A minibinder against a Bacteroidota thioesterase domain-containing protein

The surface this binder covers combines strands, the loops next to them and part of a helix, and it presents aromatic side chains among charged and polar ones. It belongs to a thioesterase domain-containing protein from Bacteroidota. The binder is a helical protein of 66 residues. All structures and binding changes described here are computational predictions, not experimental observations.

Target sequence: MKTDLHAEALRQLFLHAPISKSYSGIDLHYQDAVARVTWPIDSAFLHGGNALHGSAIMRLLDDAAYFTAALYSPEFFIVTVRLDVRFHLPATSGLLHAIGEWKGNDRLGFNAGAALYDEQNRKVASAKGVFSMTQQRWEQFAQYQCALRR

Starting binder sequence: NERLRKALKELAAFMEKNKGDPALVRYARRFLKWAIKEIRKGSDPDEIAESIQLFLERQNRWLARQ

A model of the two together, with the target as the first chain:
């Protein structure tokens, strides 16, 4: 069956997104029907207080939640409508991992969250997100389509 | 609630029909876990049923295109 091809195509879309080129070593894997994002902190992303910039934390949380929600939208591309982020602990170095959580759906969209952990499995941040289907099919995107055909 | 019971039966039937597709069964099982959690919280059963029906509709439309 082809359901695991959707997940692999989504992973390829993630890996080849232009923003991922700036996040050296970033990766995404699906496990237990949620997305898990890993990234070794790059010192280029530290703010003036020498901790990881909140925007990088928000990117990791958004993608873990987004790509979890995307599993449940097999035909249509989705976009982030809202992301409510809470910061718990600073992060400065080492490998981060974000784990997505499915939180339901309705006619207006998909609800998914994420939690970000450091190497000691301490929760650095968490998010609740709302994602909406568009009229664009996933196959319109080159990296998704290439994964399906190859 | 009769709508919710019907929707849950449809979700179970969907998993049985598609048992040869482990990824699809994992998605459905994750959805079922969410639905059970919502029932225990006292969420509106009509909304839970509609959510299940939307999931099944989207998955079945995808499968028809394969």
């Amino acid at each position: 069956m082809k359901t695991d091809l959707h997940a692999e195509a989504l992973r390829q879309l993630f890996l080849h997104a232009p923003i991922s080129k700036s996040y050296s070593g970033i990766d995404l894997h699906y496990q237990d029907a949620v997305a898990r994002v890993t990234w070794p902190i790059d010192s280029a992303f530290l703010h003036g207080g020498n901790a990881l910039h909140g925007s990088a934390i928000m990117r990791l949380l958004d993608d873990a939640a987004y790509f979890t929600a995307a599993l449940y939208s097999p035909e249509f591309f989705i976009v982030t409508v809202r992301l409510d982020v809470r910061f718990h602990l600073p992060a400065t170095s080492g490998l981060l991992h974000a784990i997505g959580e499915w939180k339901g759906n309705d006619r207006l969209g998909f609800n998914a969250g994420a939690a970000l952990y450091d190497e000691q499995n301490r929760k650095v941040a968490s998010a609740k997100g709302v994602f909406s289907m568009t009229q664009q099919r996933w196959e319109q995107f080159a990296q998704y389509q290439c994964a399906l055909r190859r | 609630n009769e709508r919710l019971r019907k929707a849950l039966k449809e979700l179970a039937a969907f998993m049985e029909k598609n048992k040869g597709d482990p990824a699809l069964v994992r998605y459905a099982r994750r959805f079922l876990k969410w639905a059970i959690k919502e029932i225990r919280k006292g969420s509106d059963p009509d909304e839970i049923a509609e959510s299940i029906q939307l999931f099944l509709e989207r998955q079945n439309r995808w499968l028809a295109r394969q």

In the starting model, the binder's second helix lies against target Thr3, Asp32, Tyr72 and Trp102. Its third helix runs along the target loop from Asn105 to Arg107 and on toward Pro74, Glu75 and Arg137. Every change below is in the binder. Each mutant is built on, and compared with, the best design so far, called the incumbent.

Mutant 1. Tyr27 to Phe with Ser51 to Arg has a strongly unfavorable predicted effect on binding. In the incumbent, Tyr27 rests against target Thr3, Ala33, Leu71 and Tyr72, while Ser51 hydrogen-bonds to target Asn105 and its backbone. The mutant cannot be placed reliably on the target. A bulky arginine may not fit where serine sits, but the lost tyrosine hydroxyl could also matter.

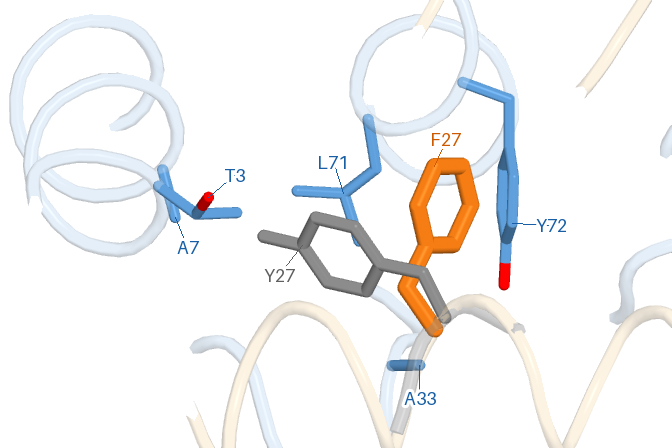
Tyr27 to Phe, overlaid on the incumbent's pose near target Thr3, Leu71 and Tyr72, with the old side chain gray, the new one orange and target residues blue. Dashes in these pictures mark polar contacts in a single prediction; some don't hold up in repeat predictions, and the text doesn't count them.

Mutant 2. With Asp21 to Thr and Arg65 to Trp, predicted target engagement falls far below the incumbent's. Asp21 hydrogen-bonds to target Thr3, and Arg65 forms a salt bridge with target Glu139 while lying against the like-charged Arg137. Both changes remove a charge, and no dependable pose emerges to show which matters more.

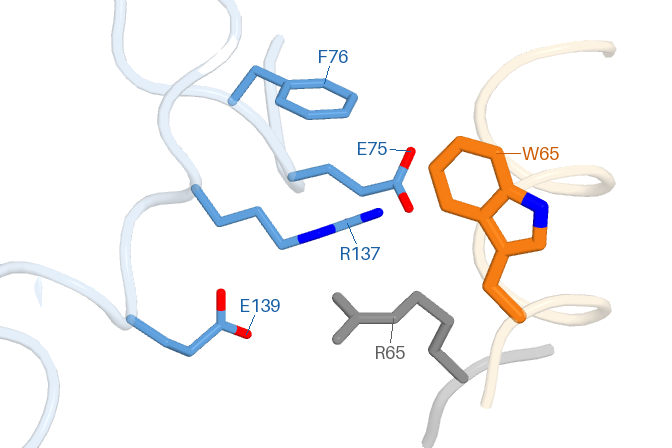
Arg65 to Trp, overlaid on the incumbent's pose near target Glu75, Arg137 and Glu139.

Mutant 3. Our calculations indicate that Arg65 to Tyr strongly disfavors complex formation. The binder again has no well-defined position, this time after a single change. Tyrosine would relieve any repulsion from target Arg137 but cannot form the salt bridge with Glu139, which suggests that pairing with an acid is worth more here.

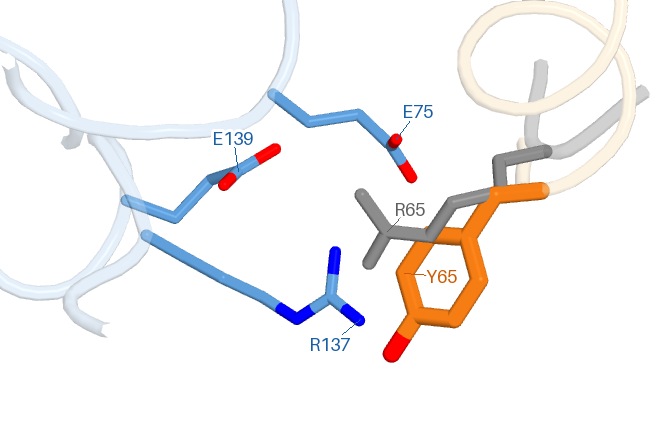
Arg65 to Tyr, overlaid on the incumbent's pose near target Glu75, Arg137 and Glu139.

Mutant 4. Carrying Asp21 to Met, Arg30 to Asn and Arg58 to Val, the modelled complex appears far less stable than the incumbent. Besides Asp21's bond to target Thr3, this puts at risk Arg30's salt bridge and backbone hydrogen bond with target Asp32, and Arg58's packing against target Phe110. The resulting pose is too uncertain to separate these effects.

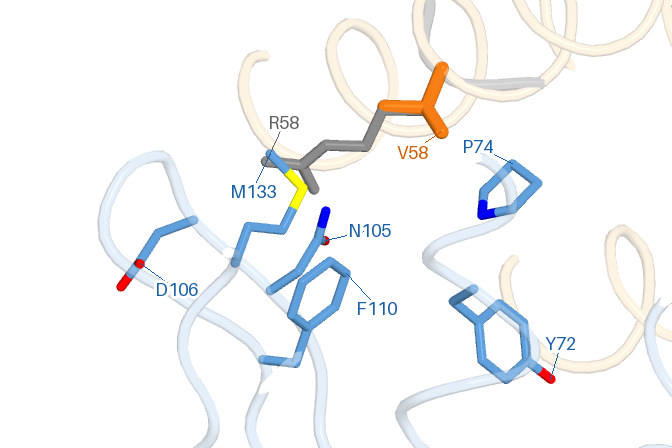
Arg58 to Val, overlaid on the incumbent's pose near target Asp106, Phe110 and Met133.

Mutant 5. Tyr27 to Arg has a favorable predicted effect on binding. The arginine still lies against target Leu71 and Tyr72 and adds a salt bridge to target Asp4. Its aliphatic stem and charged tip seem well matched to a hydrophobic patch with an acid at its rim. Binder residues 21, 23, 24 and 27 all lose touch with target Thr3, while Arg30 gains target Val34 and Ser51's backbone bonds to target Asn105. This mutant becomes the incumbent.

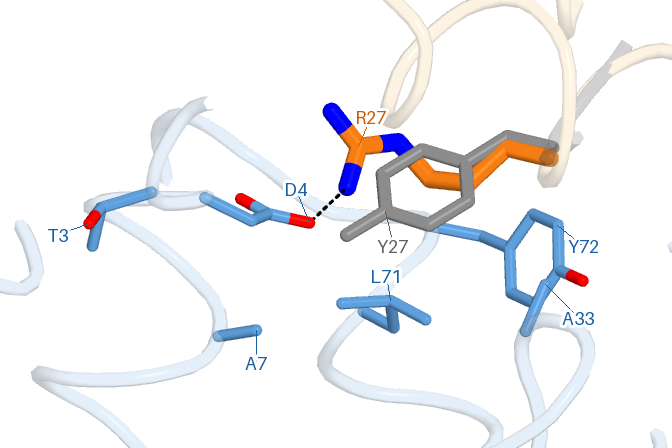
Tyr27 to Arg, with target Thr3, Asp4, Leu71 and Tyr72.

Mutant 6. Arg58 to Ile sharply reduces predicted target engagement. In the incumbent, Arg58 reaches target Phe110 and hydrogen-bonds to the backbone of target Asp106; the mutant has no trustworthy pose. Isoleucine, like the valine in mutant 4, is short, branched and unable to donate a side-chain hydrogen bond, so reach and a polar tip may both count.

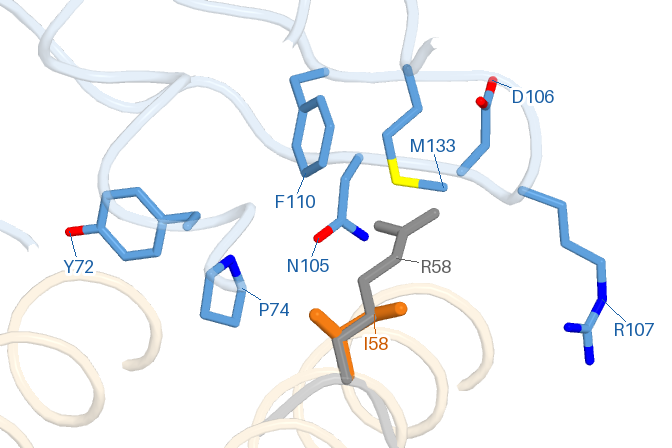
Arg58 to Ile, overlaid on the incumbent's pose near target Asp106, Phe110 and Met133.

Mutant 7. Our calculations indicate that Glu50 to Lys is roughly neutral toward complex formation. Glu50 only grazes target Arg107 in this incumbent, and the lysine makes no lasting contact. Reversing the charge probably costs little because the side chain can point into solvent. Glu50 stays.

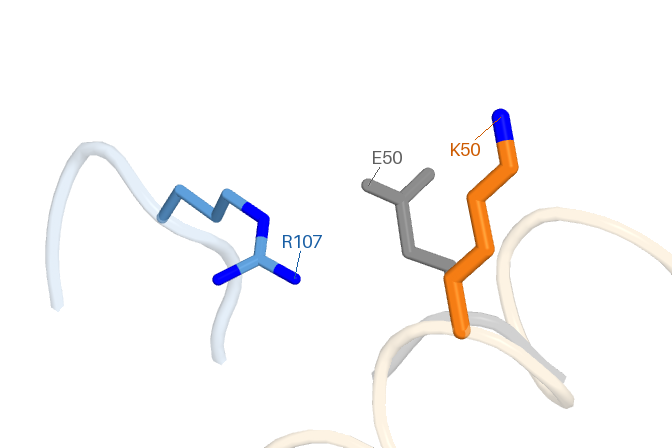
Glu50 to Lys, with target Arg107.

Mutant 8. Carrying Glu50 to Tyr, Leu54 to Asp and Arg65 to Asp, the modelled complex appears less stable than the incumbent. Tyr50 now lies against target Asp106 and Arg107, whereas position 54 gives up that packing for a hydrogen bond to target Asn105. Position 65 swaps a salt bridge with target Glu75 for a like-charge encounter, and binder Arg58 moves from target Phe110 to Met133. Repulsion and lost packing are both plausible costs, evidently not repaid by a new salt bridge from binder Glu47 to target Arg107.

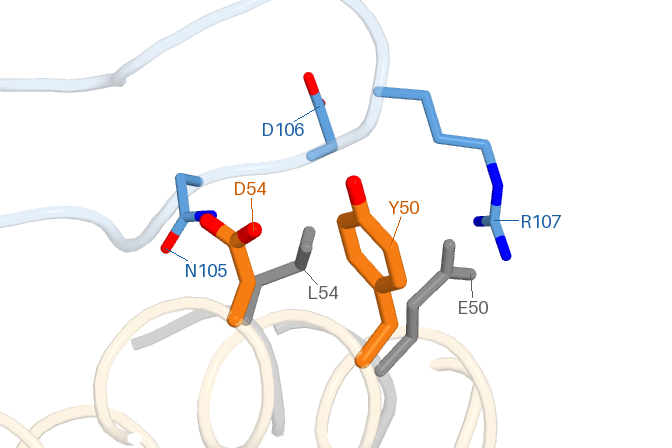
Leu54 to Asp and Glu50 to Tyr, with target Asn105, Asp106 and Arg107.

Mutant 9. Arg27 to Ala with Arg30 to His has a strongly unfavorable predicted effect on binding. Ala27 touches target Tyr72 and Pro74 but loses Leu71 and the Asp4 salt bridge. His30 sits against target Ala33 and Tyr72, without arginine's bond to the Asp32 backbone, and binder Trp34 loses its bond to the target Lys103 backbone. The second helix seems to lose its polar anchors, though neither change can be blamed alone.

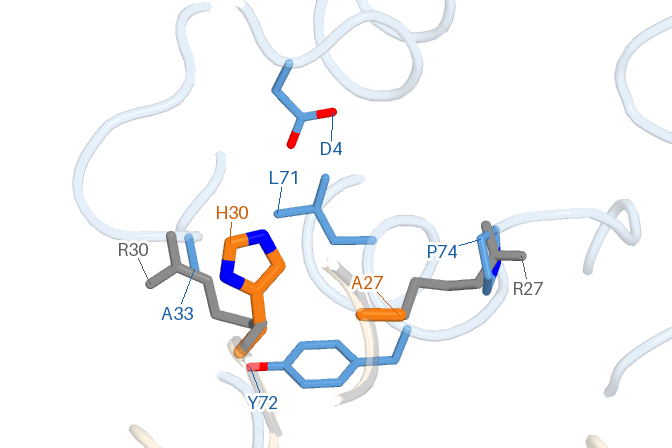
Arg30 to His and Arg27 to Ala, with the old binder overlaid on the new pose near target Asp4, Ala33 and Tyr72.

Mutant 10. With Lys37 to His, predicted target engagement is comparable to the incumbent's. Lys37 forms a salt bridge with target Glu101, and histidine makes no persistent contact in its place. This pair seems to contribute little, as is common for salt bridges exposed to water. Lys37 is retained.

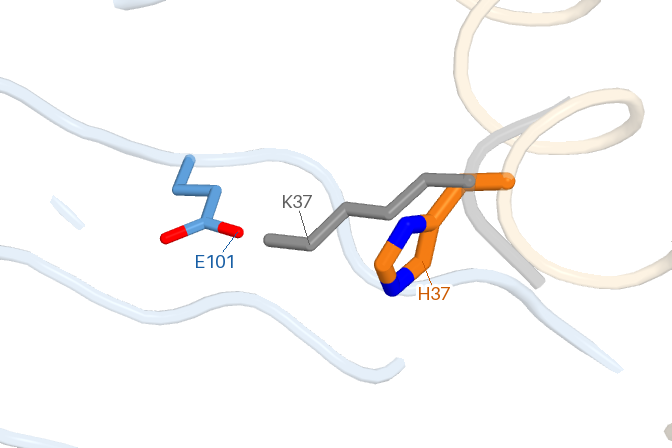
Lys37 to His, with target Glu101.

Mutant 11. Our calculations indicate that Arg30 to Tyr disfavors complex formation. Tyrosine keeps the packing against target Ala33, Val34 and Trp102, adds Tyr72 and bonds to the Trp102 backbone, but drops the bond to the Asp32 backbone. Binder Trp34 also loses its bond to target Lys103, and Phe31 and Ser51 loosen their hold on target Asn105. The rigid ring may win local contacts by displacing its neighbors.

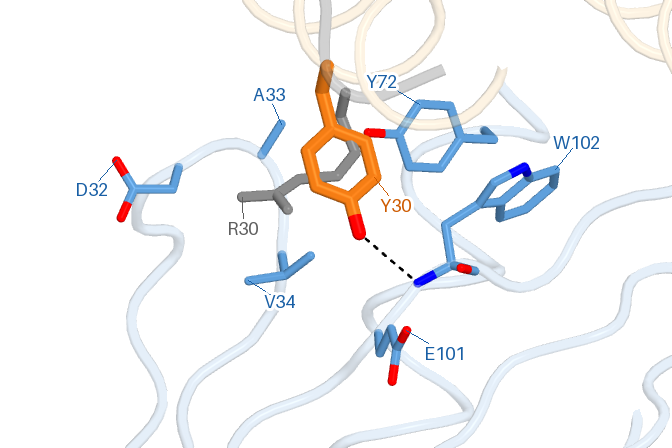
Arg30 to Tyr, with target Asp32, Val34, Tyr72 and Trp102.

Mutant 12. Carrying Phe31 to Gln and Trp62 to Tyr, the modelled complex appears more stable than the incumbent. Phe31's packing against target Tyr72, Trp102 and Asn105 gives way to a hydrogen bond from Gln31 to Trp102. Tyr62 covers target Pro74 and Glu75 just as tryptophan does, while binder Arg65 settles against target Arg137 and Arg30 leaves target Ala33. A polar partner may suit Trp102, but the credit belongs to the pair of changes, and both enter the new incumbent.

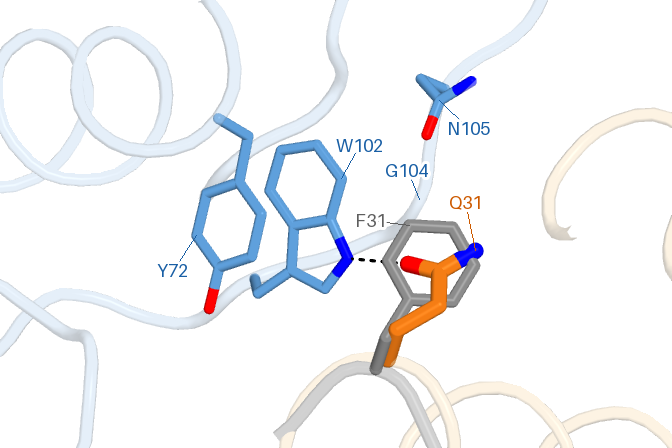
Phe31 to Gln, with target Tyr72, Trp102 and Asn105.

Mutant 13. Lys37 to Tyr with Ser51 to Tyr has a strongly unfavorable predicted effect on binding. The Lys37 salt bridge to target Glu101 and the serine hydroxyl's bonding to target Asn105 are removed, and no convincing pose is found. Since that salt bridge seems dispensable and mutant 1 also enlarges Ser51, crowding at position 51 is the likelier cause, although it is never changed alone.

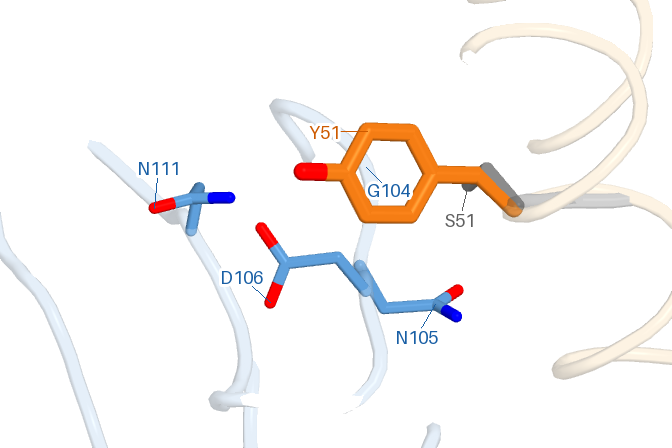
Ser51 to Tyr, overlaid on the incumbent's pose near target Gly104, Asn105 and Asp106.

Mutant 14. Arg27 to Tyr reduces predicted target engagement. The restored tyrosine lies against target Ala33, Leu71 and Tyr72, but offers Asp4 a hydrogen bond in place of a salt bridge, and binder Arg65 slips off target Arg137. Read with mutant 5, this suggests that the positive charge is what gives arginine its advantage.

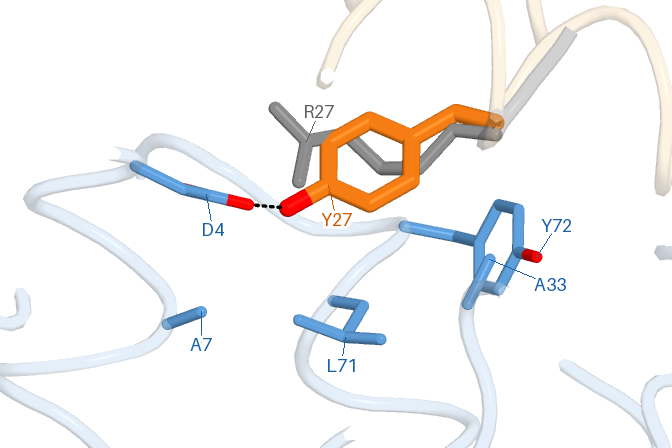
Arg27 to Tyr, with target Asp4, Ala33, Leu71 and Tyr72.

Mutant 15. Our calculations indicate that Leu54 to Val is about neutral toward complex formation. Valine keeps leucine's packing against target Asp106 and Arg107, so a smaller hydrophobic group seems sufficient. Binder Glu57 gains a salt bridge to target Arg107, Arg58 bonds to the target Asp106 backbone, and Arg65 leaves target Arg137, with little net effect. Leu54 stays.

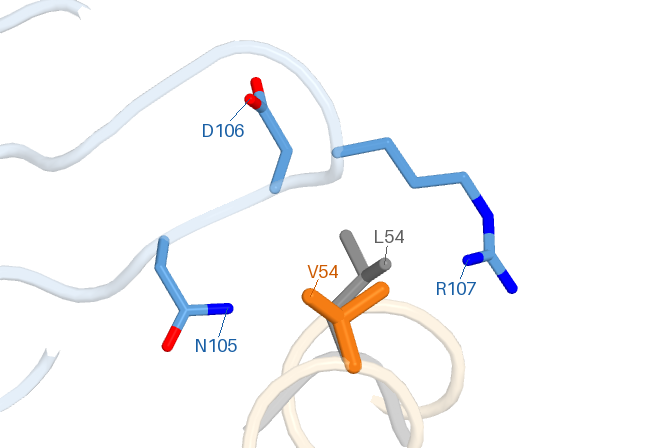
Leu54 to Val, with target Asn105, Asp106 and Arg107.

Mutant 16. Carrying Arg65 to Trp, the modelled complex appears less stable than the incumbent. Arginine pairs with target Glu75 and lies against Arg137, whereas tryptophan finds no stable contact. Every replacement tried here removes the positive charge and comes with a predicted loss, consistent with a need to pair with a nearby acid.

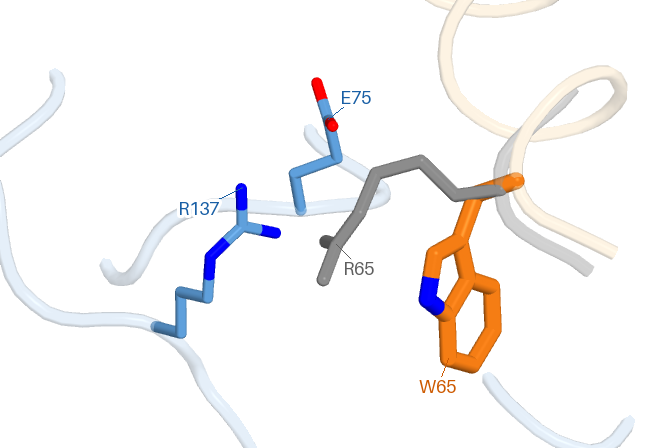
Arg65 to Trp, with target Glu75 and Arg137.

Mutant 17. Arg29 to Gln has an essentially neutral predicted effect on binding. Neither side chain makes sustained contact with the target, which probably explains the tolerance. Binder Glu50 gains packing against target Arg107 without evident benefit, and the incumbent is unchanged.

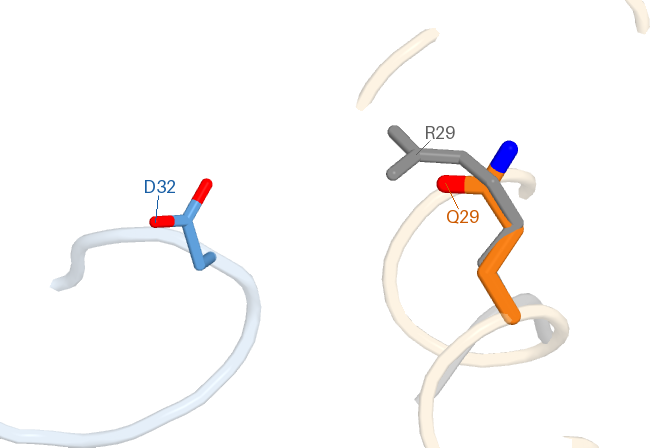
Arg29 to Gln, with target Asp32.

Mutant 18. With Arg30 to Gln, Gln31 to His and Gln59 to Trp, predicted target engagement improves on the incumbent's. Gln30 keeps the bond to the target Asp32 backbone and the contact with Tyr72, but gives up Val34 and Trp102. His31 preserves the hydrogen bond to target Trp102, rests against it and adds a bond to Asn105. Trp59 extends its position's packing from target Pro74 to Tyr72. Binder Arg27 also bonds to the target Leu71 backbone, while Arg65 leaves target Arg137. Added packing and hydrogen bonding plausibly work together, though no change is isolated, and all three are kept.

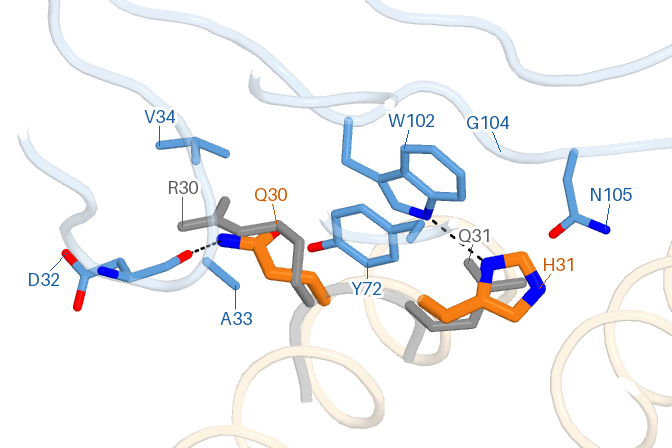
Arg30 to Gln and Gln31 to His, with target Asp32, Tyr72, Trp102 and Asn105.

Mutant 18 is the best design overall, with a confidently modelled interface and far better predicted binding than the start. It differs from the starting binder by Tyr27 to Arg, Arg30 to Gln, Phe31 to His, Gln59 to Trp and Trp62 to Tyr.

Final binder sequence: NERLRKALKELAAFMEKNKGDPALVRRARQHLKWAIKEIRKGSDPDEIAESIQLFLERWNRYLARQ

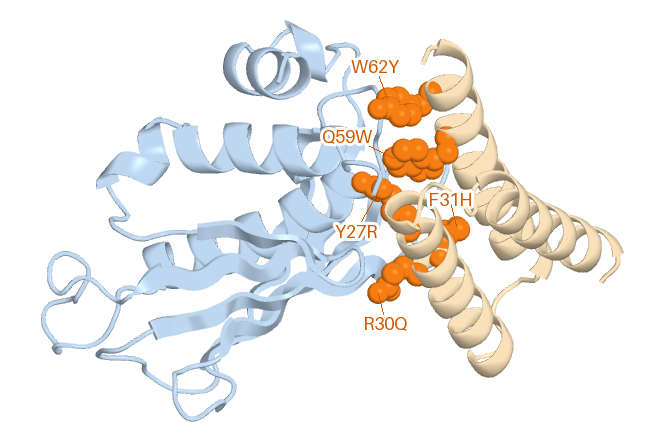
The whole final complex, with the target pale blue, the binder pale orange and side chains that differ from the start as orange spheres.

The predictions favor a binder that packs around target Tyr72 and Pro74 and anchors itself with polar contacts on either side. The best-supported choices are arginines: at binder position 27 to cover target Leu71 and Tyr72 and pair with Asp4, at 58 to reach Phe110, and at 65 to pair with Glu75.

With less certainty, because they are not isolated, the predictions favor a flexible hydrogen-bond donor at 30 for the target Asp32 backbone, a polar group such as histidine at 31 for Trp102 and Asn105, a small serine at 51 for Asn105, and aromatic rings at 59 and 62 over Pro74. Leucine or valine serves at 54. Binder Trp34, Phe55 and Arg61 contact the target in both the starting and final models but are never varied, while positions 29, 37 and 50 tolerate the single changes tried.

The predictions argue against tyrosine at 27 or 30, a short branched side chain at 58 and an aromatic at 65, and probably against bulk at 51 or an acid at 65 facing target Glu75.